The starting design is a 77-residue minibinder modelled against holo-[acyl-carrier-protein] synthase from an Acidimicrobiaceae bacterium. It lays a four-stranded sheet and its loops across the target's helices and neighbouring loops.

Target sequence: MSTRSSILFKVVSIRTGIDILEVHRMRESILRTPNLRERLFFESEISFAYARANPYGALAARFCAKEAAMKALGKGMRGARFREIEVIRLPTGEPTLRFFGGAKETFLELGVVSLSVSMSHSETIASALCAFVIDEEVTPRS

Starting binder: MLEKQLEKVLREVLKDEDNPDEIISDFFNYGFSEPVYIDGDNIKILGSGFITPDYYIRYSYEDGELDYKIFNFKKDQ

Here is the predicted structure of the unmutated complex.
């Protein structure tokens, strides 16, 4: 029987993004420009937000989540459009992200094996954090 | 420096505004993000923020070079 461990070390890296936003900035932009809400958000995100007591807080939080995810993706500011990142809720109620277009291509290239997103807001401030766990190749050097 | 290069961009965006100095000051106080990523000898800053209700910026700064995207919310971009 071998007494030596044959367990490979799994090398992971973590990429994060965080964003904070004053809720009034989101509200002012949306109220000022017709159709901006639909250009920034998916119908699922809008429906969720307007079911809340503070719809603009919920929208601002989702905007923060998109920006946090864009920062965690780390590539090209020009490739991640707002509607390329959707905040969705799993059947459990947990939030997660869905990616489209160029953002999806970048997400797949990174080799993300786990994703977490968290959002919070008050009446005046919204914030979100996004974290990707990336499975790096095992390096044979020790 | 990042702030100097970014200010030039903001002033171009705000060239038709009456009070660009106040708007730029507000951006650096409230909209400016300084996430620093170090990967070996590289330093990369990724940030974003509202300039006005009509203009939003995303930017990166790496090796002394600013790259950015201005979103004009009044126009489809």
């Amino acid at each position: 029987m071998s007494t030596r461990s044959s367990i490979l070390f799994k090398v992971v890296s973590i990429r994060t993004g965080i964003d904070i936003l004053e809720v009034h900035r989101m509200r002012e932009s949306i109220l000022r420009t017709p159709n901006l809400r639909e250009r920034l958000f998916f119908e699922s995100e809008i429906s969720f937000a307007y079911a809340r007591a503070n719809p603009y807080g919920a929208l601002a939080a989702r905007f923060c989540a998109k920006e946090a995810a864009m920062k965690a993706l780390g590539k090209g500011m020009r490739g991640a459009r707002f509607r390329e990142i959707e905040v969705i809720r799993l059947p459990t109620g947990e939030p997660t992200l869905r990616f489209f277009g160029g953002a999806k291509e970048t997400f797949l290239e990174l080799g993300v094996v786990s994703l977490s997103v968290s959002m919070s807001h008050s009446e005046t401030i919204a914030s979100a954090l996004c974290a990707f766990v990336i499975d790096e190749e095992v390096t044979p050097r020790s | 420096m990042l702030e100097k290069q970014l200010e030039k961009v903001l002033r171009e965006v705000l060239k038709d505004e009456d009070n660009p100095d106040e708007i730029i000051s507000d951006f650096f106080n409230y909209g400016f993000s300084e996430p620093v990523y170090i990967d070996g000898d590289n330093i990369k800053i990724l940030g974003s923020g509202f300039i006005t209700p009509d203009y939003y910026i995303r930017y990166s700064y790496e090796d002394g070079e600013l790259d950015y995207k201005i979103f004009n919310f009044k126009k489809d971009q």

The binder's Phe50, Tyr56, Phe71 and Phe73 offer aromatic rings to largely nonpolar surface. Its Asp54, Arg58 and Asp67 form salt bridges with the target's Arg32, Glu67 and Arg78, respectively.

All structures and outcomes here are computed, so they are plausible predictions that no experiment has checked. Each trial makes one or two swaps in the reference, the best design so far, which at first is the starting design. Swaps always name binder residues.

## Trial 1: Tyr30 and Phe73

Problem: The binder's Tyr30 grazes the target's Glu22 and Arg25. Phe73 rests against the target's Ser29 and Leu36, and its backbone hydrogen-bonds to Arg39. What does Y30V+F73R do?

Solution: The pair is predicted to weaken binding greatly, and the model cannot place the binder reliably. A charged arginine may suit the surface around Leu36 poorly, but either swap could be responsible.

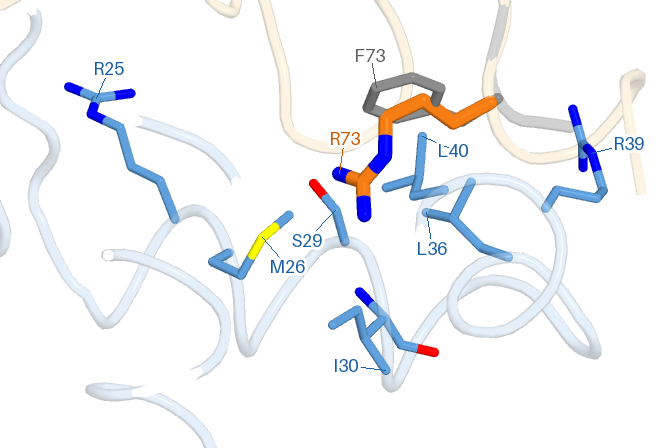
F73R, overlaid on the reference pose near the target's Ser29, Leu36 and Arg39, with the old side chain gray, the new one orange and target residues blue. Only one of the repeated predictions is pictured each time, with dashes for its possible hydrogen bonds; only those that persist from model to model count as bonds in the text.

## Trial 2: Phe50 and Pro53

Problem: The binder's Phe50 nestles among the target's Leu21, Arg25, Met26 and Phe63. Pro53, in a loop, meets the target's Glu28 and Arg32 and makes a backbone hydrogen bond to Ser29. How does F50Y+P53R fare?

Solution: Predicted binding is far weaker, with no dependable pose. Tyrosine brings a hydroxyl into greasy surroundings, while arginine removes proline's rigidity and adds positive charge near Arg32. Either could be costly.

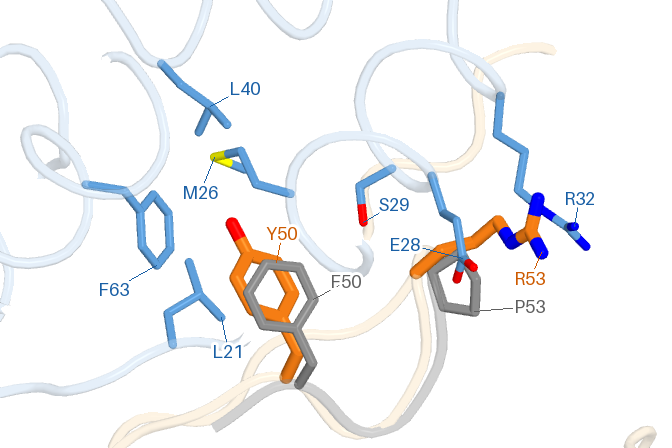
F50Y+P53R, overlaid on the reference pose, with the target's Leu21, Met26, Arg32 and Phe63.

## Trial 3: Phe50

Problem: What happens when F50T alone puts a small, polar side chain where the binder's ring meets the target's Leu21, Arg25, Met26 and Phe63?

Solution: This swap is predicted to weaken binding sharply, leaving the binder's position uncertain. Threonine is probably too short and too polar to cover the patch that phenylalanine fills.

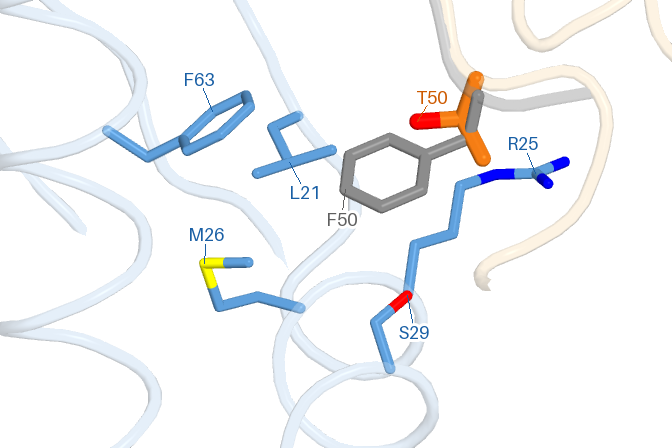
F50T, overlaid on the reference pose, among the target's Leu21, Arg25, Met26 and Phe63.

## Trial 4: Tyr56 and Phe73

Problem: The binder's Tyr56 lies against the target's Phe63, Glu67 and Phe82, and hydrogen-bonds to Glu67. Phe73 covers the target's Ser29 and Leu36. What comes of Y56K+F73M?

Solution: A large loss of binding is predicted, and no trustworthy pose emerges. Lysine could in principle pair with Glu67, and methionine is still nonpolar, but neither offers a flat ring. Losing one or both rings is the likely cause.

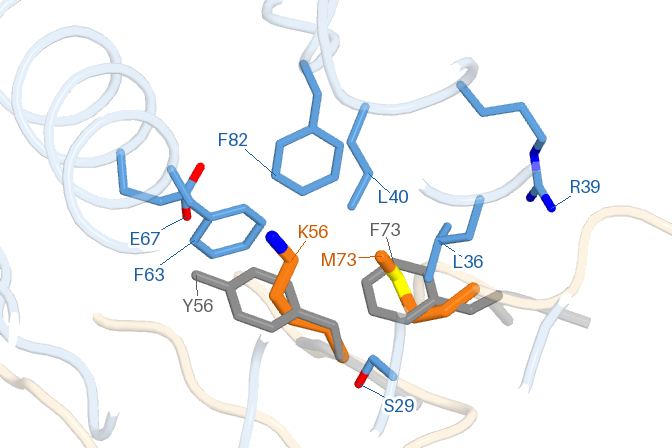
Y56K+F73M, overlaid on the reference pose, with the target's Leu36, Phe63, Glu67 and Phe82.

## Trial 5: Gly47 and Phe50

Problem: The binder's Gly47 just reaches the target's Lys71 and Met77, and Phe50 occupies the patch around Leu21 and Phe63. What is the effect of G47E+F50L?

Solution: Together they are predicted to weaken binding severely, and the model finds no convincing placement. Leucine stays greasy but may fill the patch less well, while glutamate may crowd a spot that held no side chain. The trial cannot separate the two.

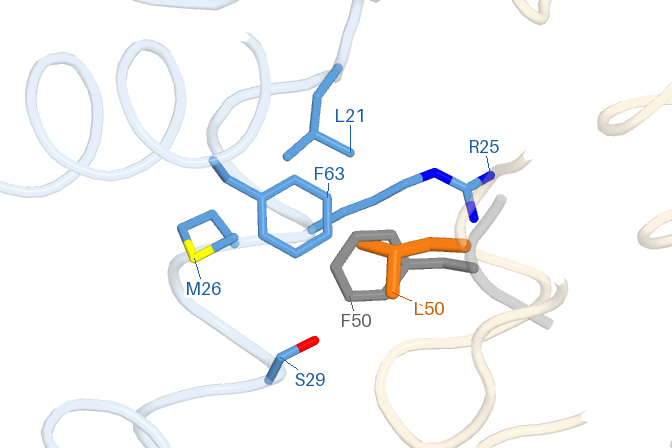
F50L beside the target's Leu21, Arg25, Met26 and Phe63.

## Trial 6: Phe71

Problem: The binder's Phe71, on the fourth strand, leans on the target's Phe82. What does trimming it to a methyl group with F71A do?

Solution: Binding is predicted to become much weaker, with no reliable pose. Alanine presumably cannot reach Phe82, which suggests that even a ring with one main partner can carry a lot of weight.

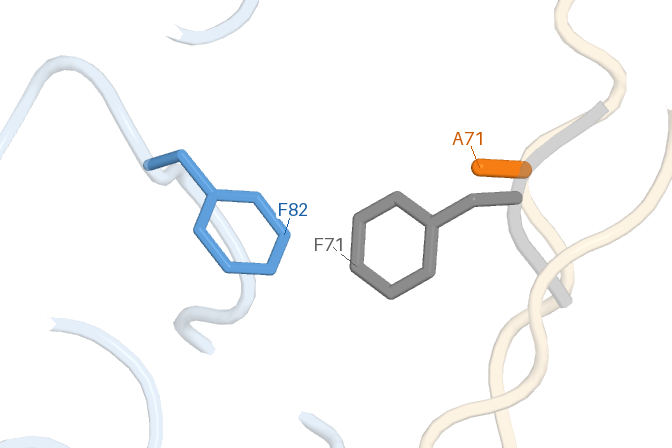
F71A next to the target's Phe82.

## Trial 7: Phe50 and Lys74

Problem: The binder's Phe50 sits against the target's Leu21, Arg25, Met26 and Phe63, while Lys74 only brushes Thr33. How does F50Q+K74R compare?

Solution: The model predicts much weaker binding and cannot settle on a pose. K74R keeps its charge, so the likelier culprit is a polar glutamine in the nonpolar patch. That reading fits the threonine result, though glutamine is not tested alone.

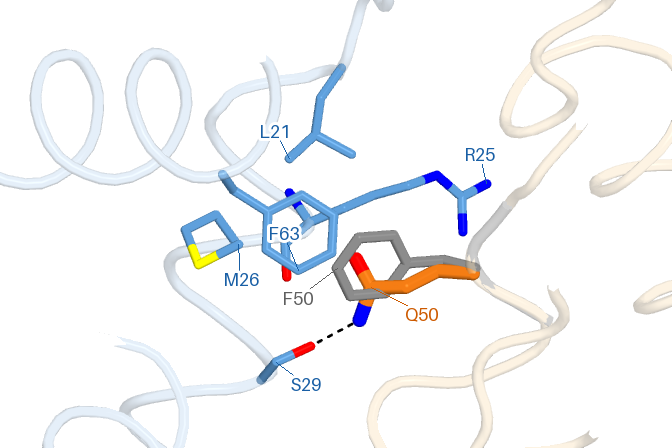
F50Q with the target's Leu21, Arg25, Met26 and Phe63.

## Trial 8: Arg58 and Phe71

Problem: The binder's Arg58 forms a salt bridge with the target's Glu67, hydrogen-bonds to the backbone of Ala80, and lies along Met70, Met77 and Phe82. Phe71 also touches Phe82. What follows from R58E+F71H?

Solution: The pair is predicted to weaken binding, and its pose is uncertain. Glutamate would face the like charge of Glu67, and histidine is a smaller, more polar partner for Phe82. Both may contribute.

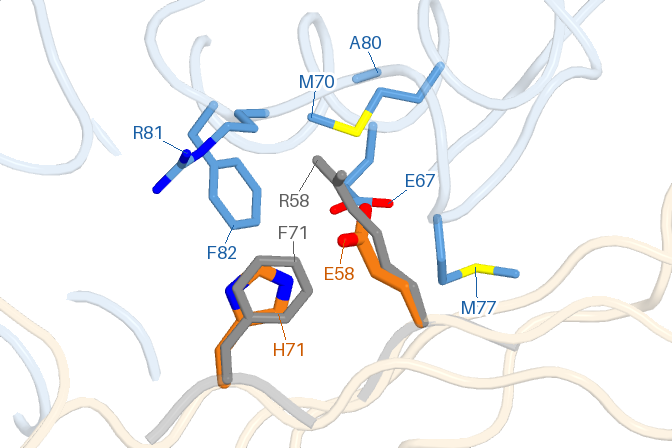
R58E+F71H near the target's Glu67, Met70, Met77 and Phe82.

## Trial 9: Pro35

Problem: The binder's Pro35, in the first strand, has no lasting contact with the target. What does P35S change?

Solution: It is predicted to strengthen binding, and this variant becomes the reference. Ser35 itself only skims the target's Ile18 and Lys71. Elsewhere, the binder's Asp26 gains a salt bridge with the target's Arg25, and its Tyr37 gains a hydrogen bond to the backbone of Thr16, while its Leu46 loses contact with Gly74.

Proline lacks a backbone NH and often distorts strands, so replacing it may let this part of the sheet settle against the target.

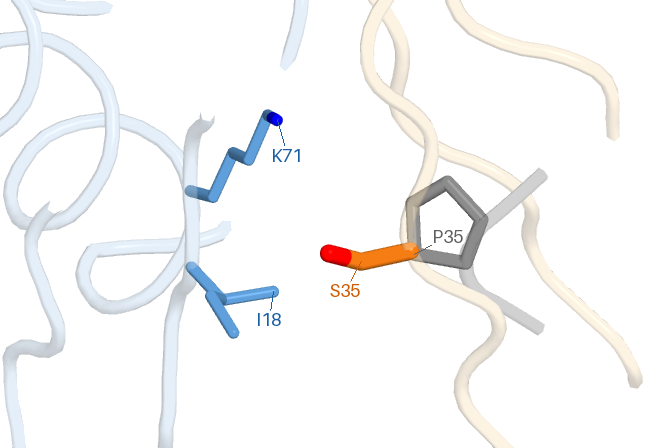
P35S near the target's Ile18 and Lys71.

## Trial 10: Asp54

Problem: The binder's Asp54, in a loop, touches the target's Arg32 and forms a salt bridge with it. How does the nonpolar swap D54L fare?

Solution: Predicted binding drops steeply, and the binder has no dependable placement. Leucine cannot pair with the arginine's charge, and its branched bulk may also disturb the loop.

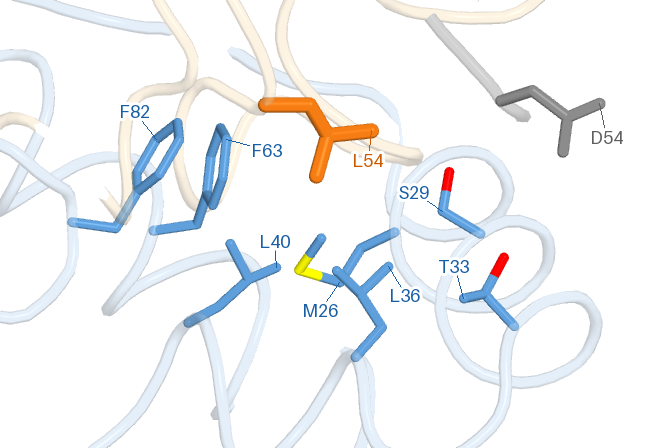
D54L, overlaid on the reference pose, with the target's Ser29, Thr33 and Leu36.

## Trial 11: Lys69

Problem: The binder's Lys69 makes glancing contact with the target's Met77. What does a ring do here, with K69Y?

Solution: Predicted binding is about the same, so the swap is not kept. Tyr69 rests against the target's Met77 and Arg78, and the binder's Ser33 gains a backbone hydrogen bond to Lys71. The contacts do not explain why these additions bring no benefit.

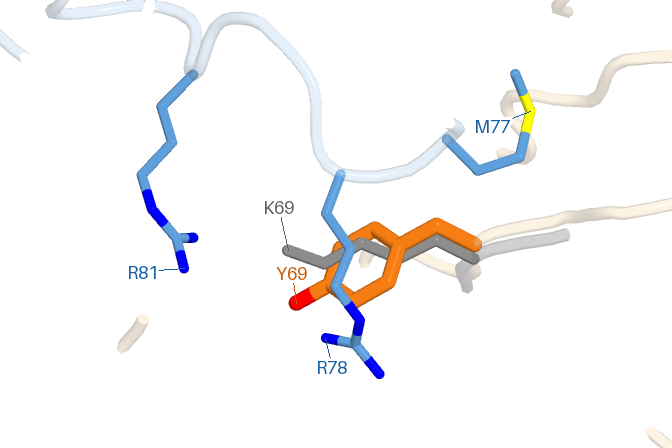
K69Y beside the target's Met77, Arg78 and Arg81.

## Trial 12: Arg58

Problem: The binder's Arg58 pairs with the target's Glu67 and hydrogen-bonds to the backbone of Ala80, amid Met70, Met77 and Phe82. What does R58Y do alone?

Solution: It is predicted to weaken binding greatly. Tyr58 touches all five of those residues but makes neither the salt bridge nor the hydrogen bond. The binder's Asp26 also loses its bridge to Arg25, although its Tyr37 gains a hydrogen bond to the backbone of the target's Lys71.

Filling the space is apparently not enough. The site seems to need arginine's charge and hydrogen-bond donors, which glutamate also lacks.

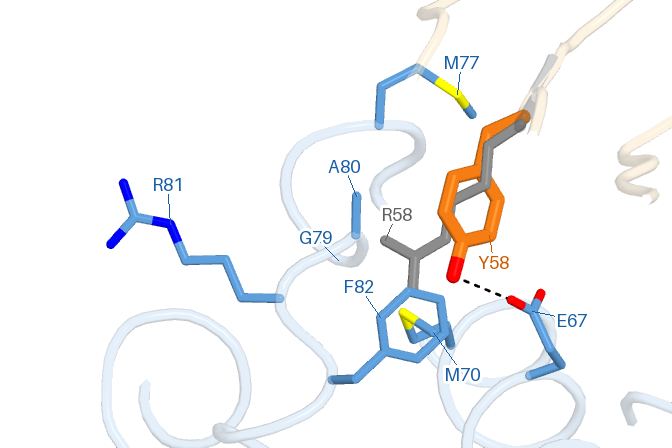
R58Y among the target's Glu67, Met70, Met77, Ala80 and Phe82.

## Trial 13: Glu3 and Leu46

Problem: The binder's Glu3, in the first helix, has no steady contact with the target, while Leu46 lies against the target's Lys71. What is the result of E3K+L46D?

Solution: The pair is predicted to strengthen binding, and both swaps join P35S in the reference. Lys3 makes no lasting contact, and Asp46 only grazes Lys71. The binder's Ser33 now rests against the target's Ile20, and its Arg58 shifts from Met77 to Arg78, touching that residue and hydrogen-bonding to its backbone.

An acid near Lys71 may be electrostatically favorable, but no salt bridge appears there, and neither swap can be credited alone.

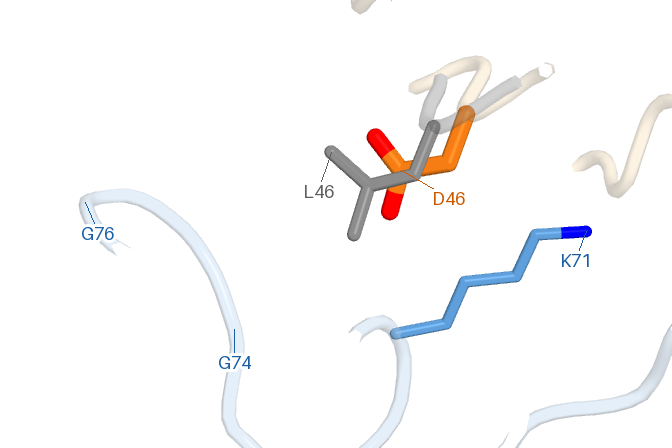
L46D near the target's Lys71, Gly74 and Gly76.

## Trial 14: Ser33 and Glu62

Problem: The binder's Ser33 hydrogen-bonds to the target's Asp19 and to the backbone of Ile20, a residue it also touches. Glu62 forms a salt bridge with the target's Lys75. How does S33L+E62Q perform?

Solution: A large fall in binding is predicted. Leu33 touches the target's Ile18 instead, without serine's hydrogen bonds, and Gln62 has no steady partner. The binder's Asp26 also loses Arg25, and its Phe50 loses Ser29. The missing polar links probably matter, but their shares are unknown.

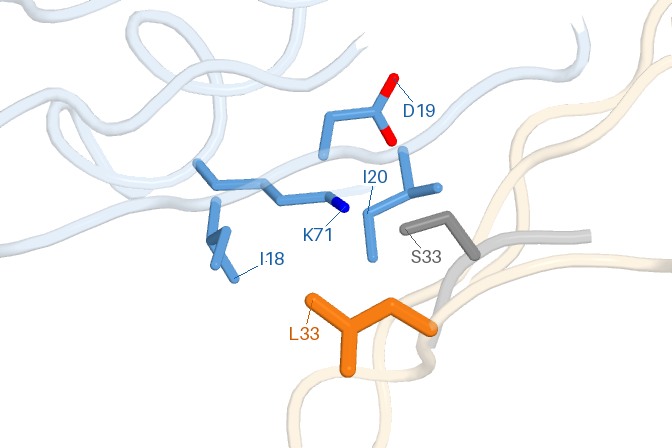
S33L beside the target's Ile18, Asp19 and Ile20.

## Trial 15: Ser33 and Tyr37

Problem: The binder's Ser33 hydrogen-bonds to the target's Asp19 and Ile20, and Tyr37 to the backbone of Thr16. What happens with S33I+Y37V, two side chains common in strands?

Solution: These swaps are predicted to weaken binding substantially. Ile33 still touches Ile20 but makes neither hydrogen bond, and Val37 has no lasting contact. The binder's Phe50 loses Ser29, and its Lys74 moves away from the like-charged Arg32. The target's strand seems to favor hydrogen-bonding partners, though either swap could dominate.

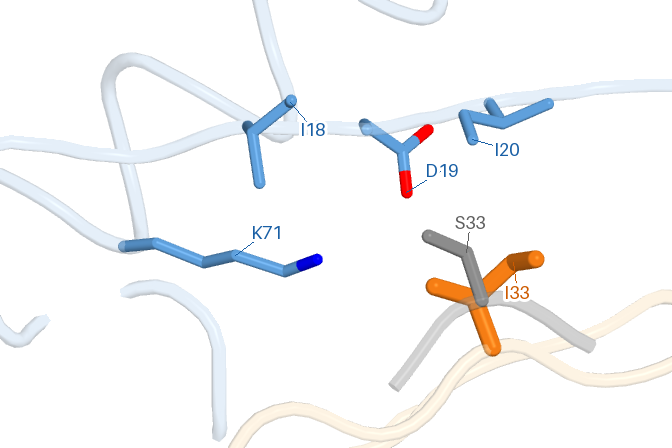
S33I with the target's Ile18, Asp19 and Ile20.

## Trial 16: Tyr30

Problem: The binder's Tyr30, in the second helix, lightly contacts the target's Glu22 and Arg25. What does removing its hydroxyl with Y30F do?

Solution: Binding is predicted to weaken. Phe30 makes the same light contacts, and the binder's Asp54 adds some packing against Arg32, so the contacts do not account for the loss. The hydroxyl may simply suit these charged neighbours better.

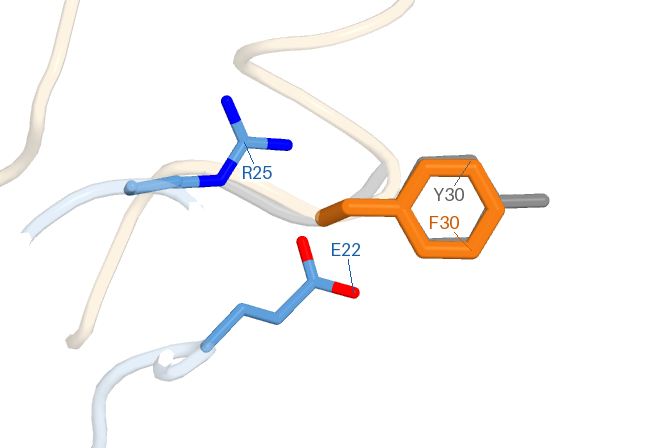
Y30F near the target's Glu22 and Arg25.

## Trial 17: Tyr59 and Phe71

Problem: The binder's Tyr59 just brushes the target's Arg78, and Phe71 now rests on Gly79 as well as Phe82. What does Y59R+F71Y do?

Solution: Predicted binding is much weaker, and the pose is unreliable. Arg59 could repel Arg78 or unsettle the binder's fold, and the added hydroxyl of Tyr71 may not fit against the target's loop. The two effects cannot be told apart.

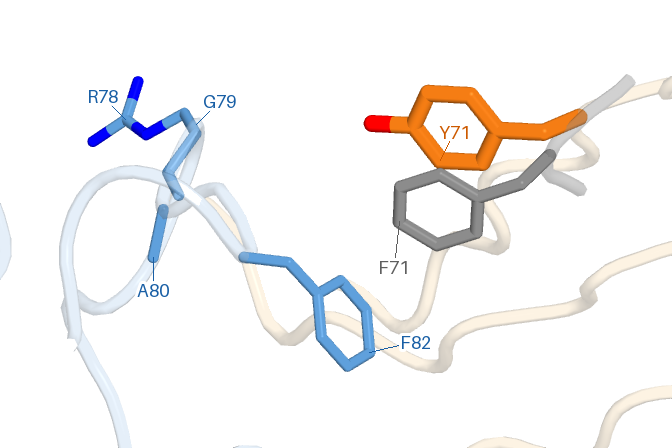
F71Y beside the target's Arg78, Gly79, Ala80 and Phe82.

## Trial 18: Asp54

Problem: The binder's Asp54 holds its salt bridge with the target's Arg32. How does the small, neutral swap D54A compare?

Solution: It is predicted to weaken binding. Ala54 has no steady contact, the binder's Phe50 loses Met26, and its Phe73 loses Ser29. Its Lys74 also moves away from Arg32. Since both leucine and alanine fall short here, the charge pair probably matters, perhaps by holding the nearby rings in place.

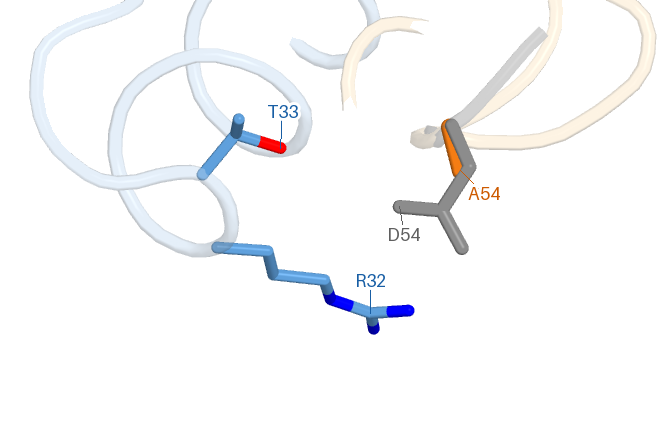
D54A near the target's Arg32 and Thr33.

## What this target wants

The best design is the reference from trial 13, carrying E3K+P35S+L46D. It is predicted to bind much more strongly than the starting design, and the model is confident about its interface.

Final binder: MLKKQLEKVLREVLKDEDNPDEIISDFFNYGFSESVYIDGDNIKIDGSGFITPDYYIRYSYEDGELDYKIFNFKKDQ

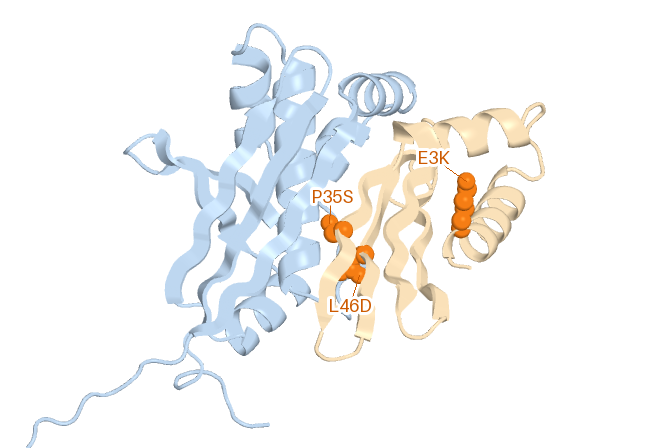
The whole final complex, with the target pale blue, the binder pale orange and the side chains that differ from the start as orange spheres.

The predictions favor phenylalanine at binder position 50, against the target's Leu21, Met26 and Phe63, and at position 71, against Phe82. Single swaps to small side chains support both. The binder's Tyr56 and Phe73 also look worth keeping, though they change only in paired swaps.

Among charged residues, the predictions favor arginine at binder position 58, for the target's Glu67 and the backbone of Arg78 and Ala80, and aspartate at 54, for Arg32. The binder's Asp26, Glu62 and Asp67 add salt bridges with the target's Arg25, Lys75 and Arg78, although none is tested alone.

Along the target's strand from Thr16 to Ile20, the modelled interface favors hydroxyl-bearing partners such as the binder's Ser33 and Tyr37, with serine preferred to proline at 35. Tyrosine is preferred to phenylalanine at binder position 30, and Lys3 and Asp46 are supported only as a pair.

The predictions argue against shrinking the central rings, trading salt bridges or hydrogen bonds for nonpolar bulk, and assuming that extra contacts alone make a better binder.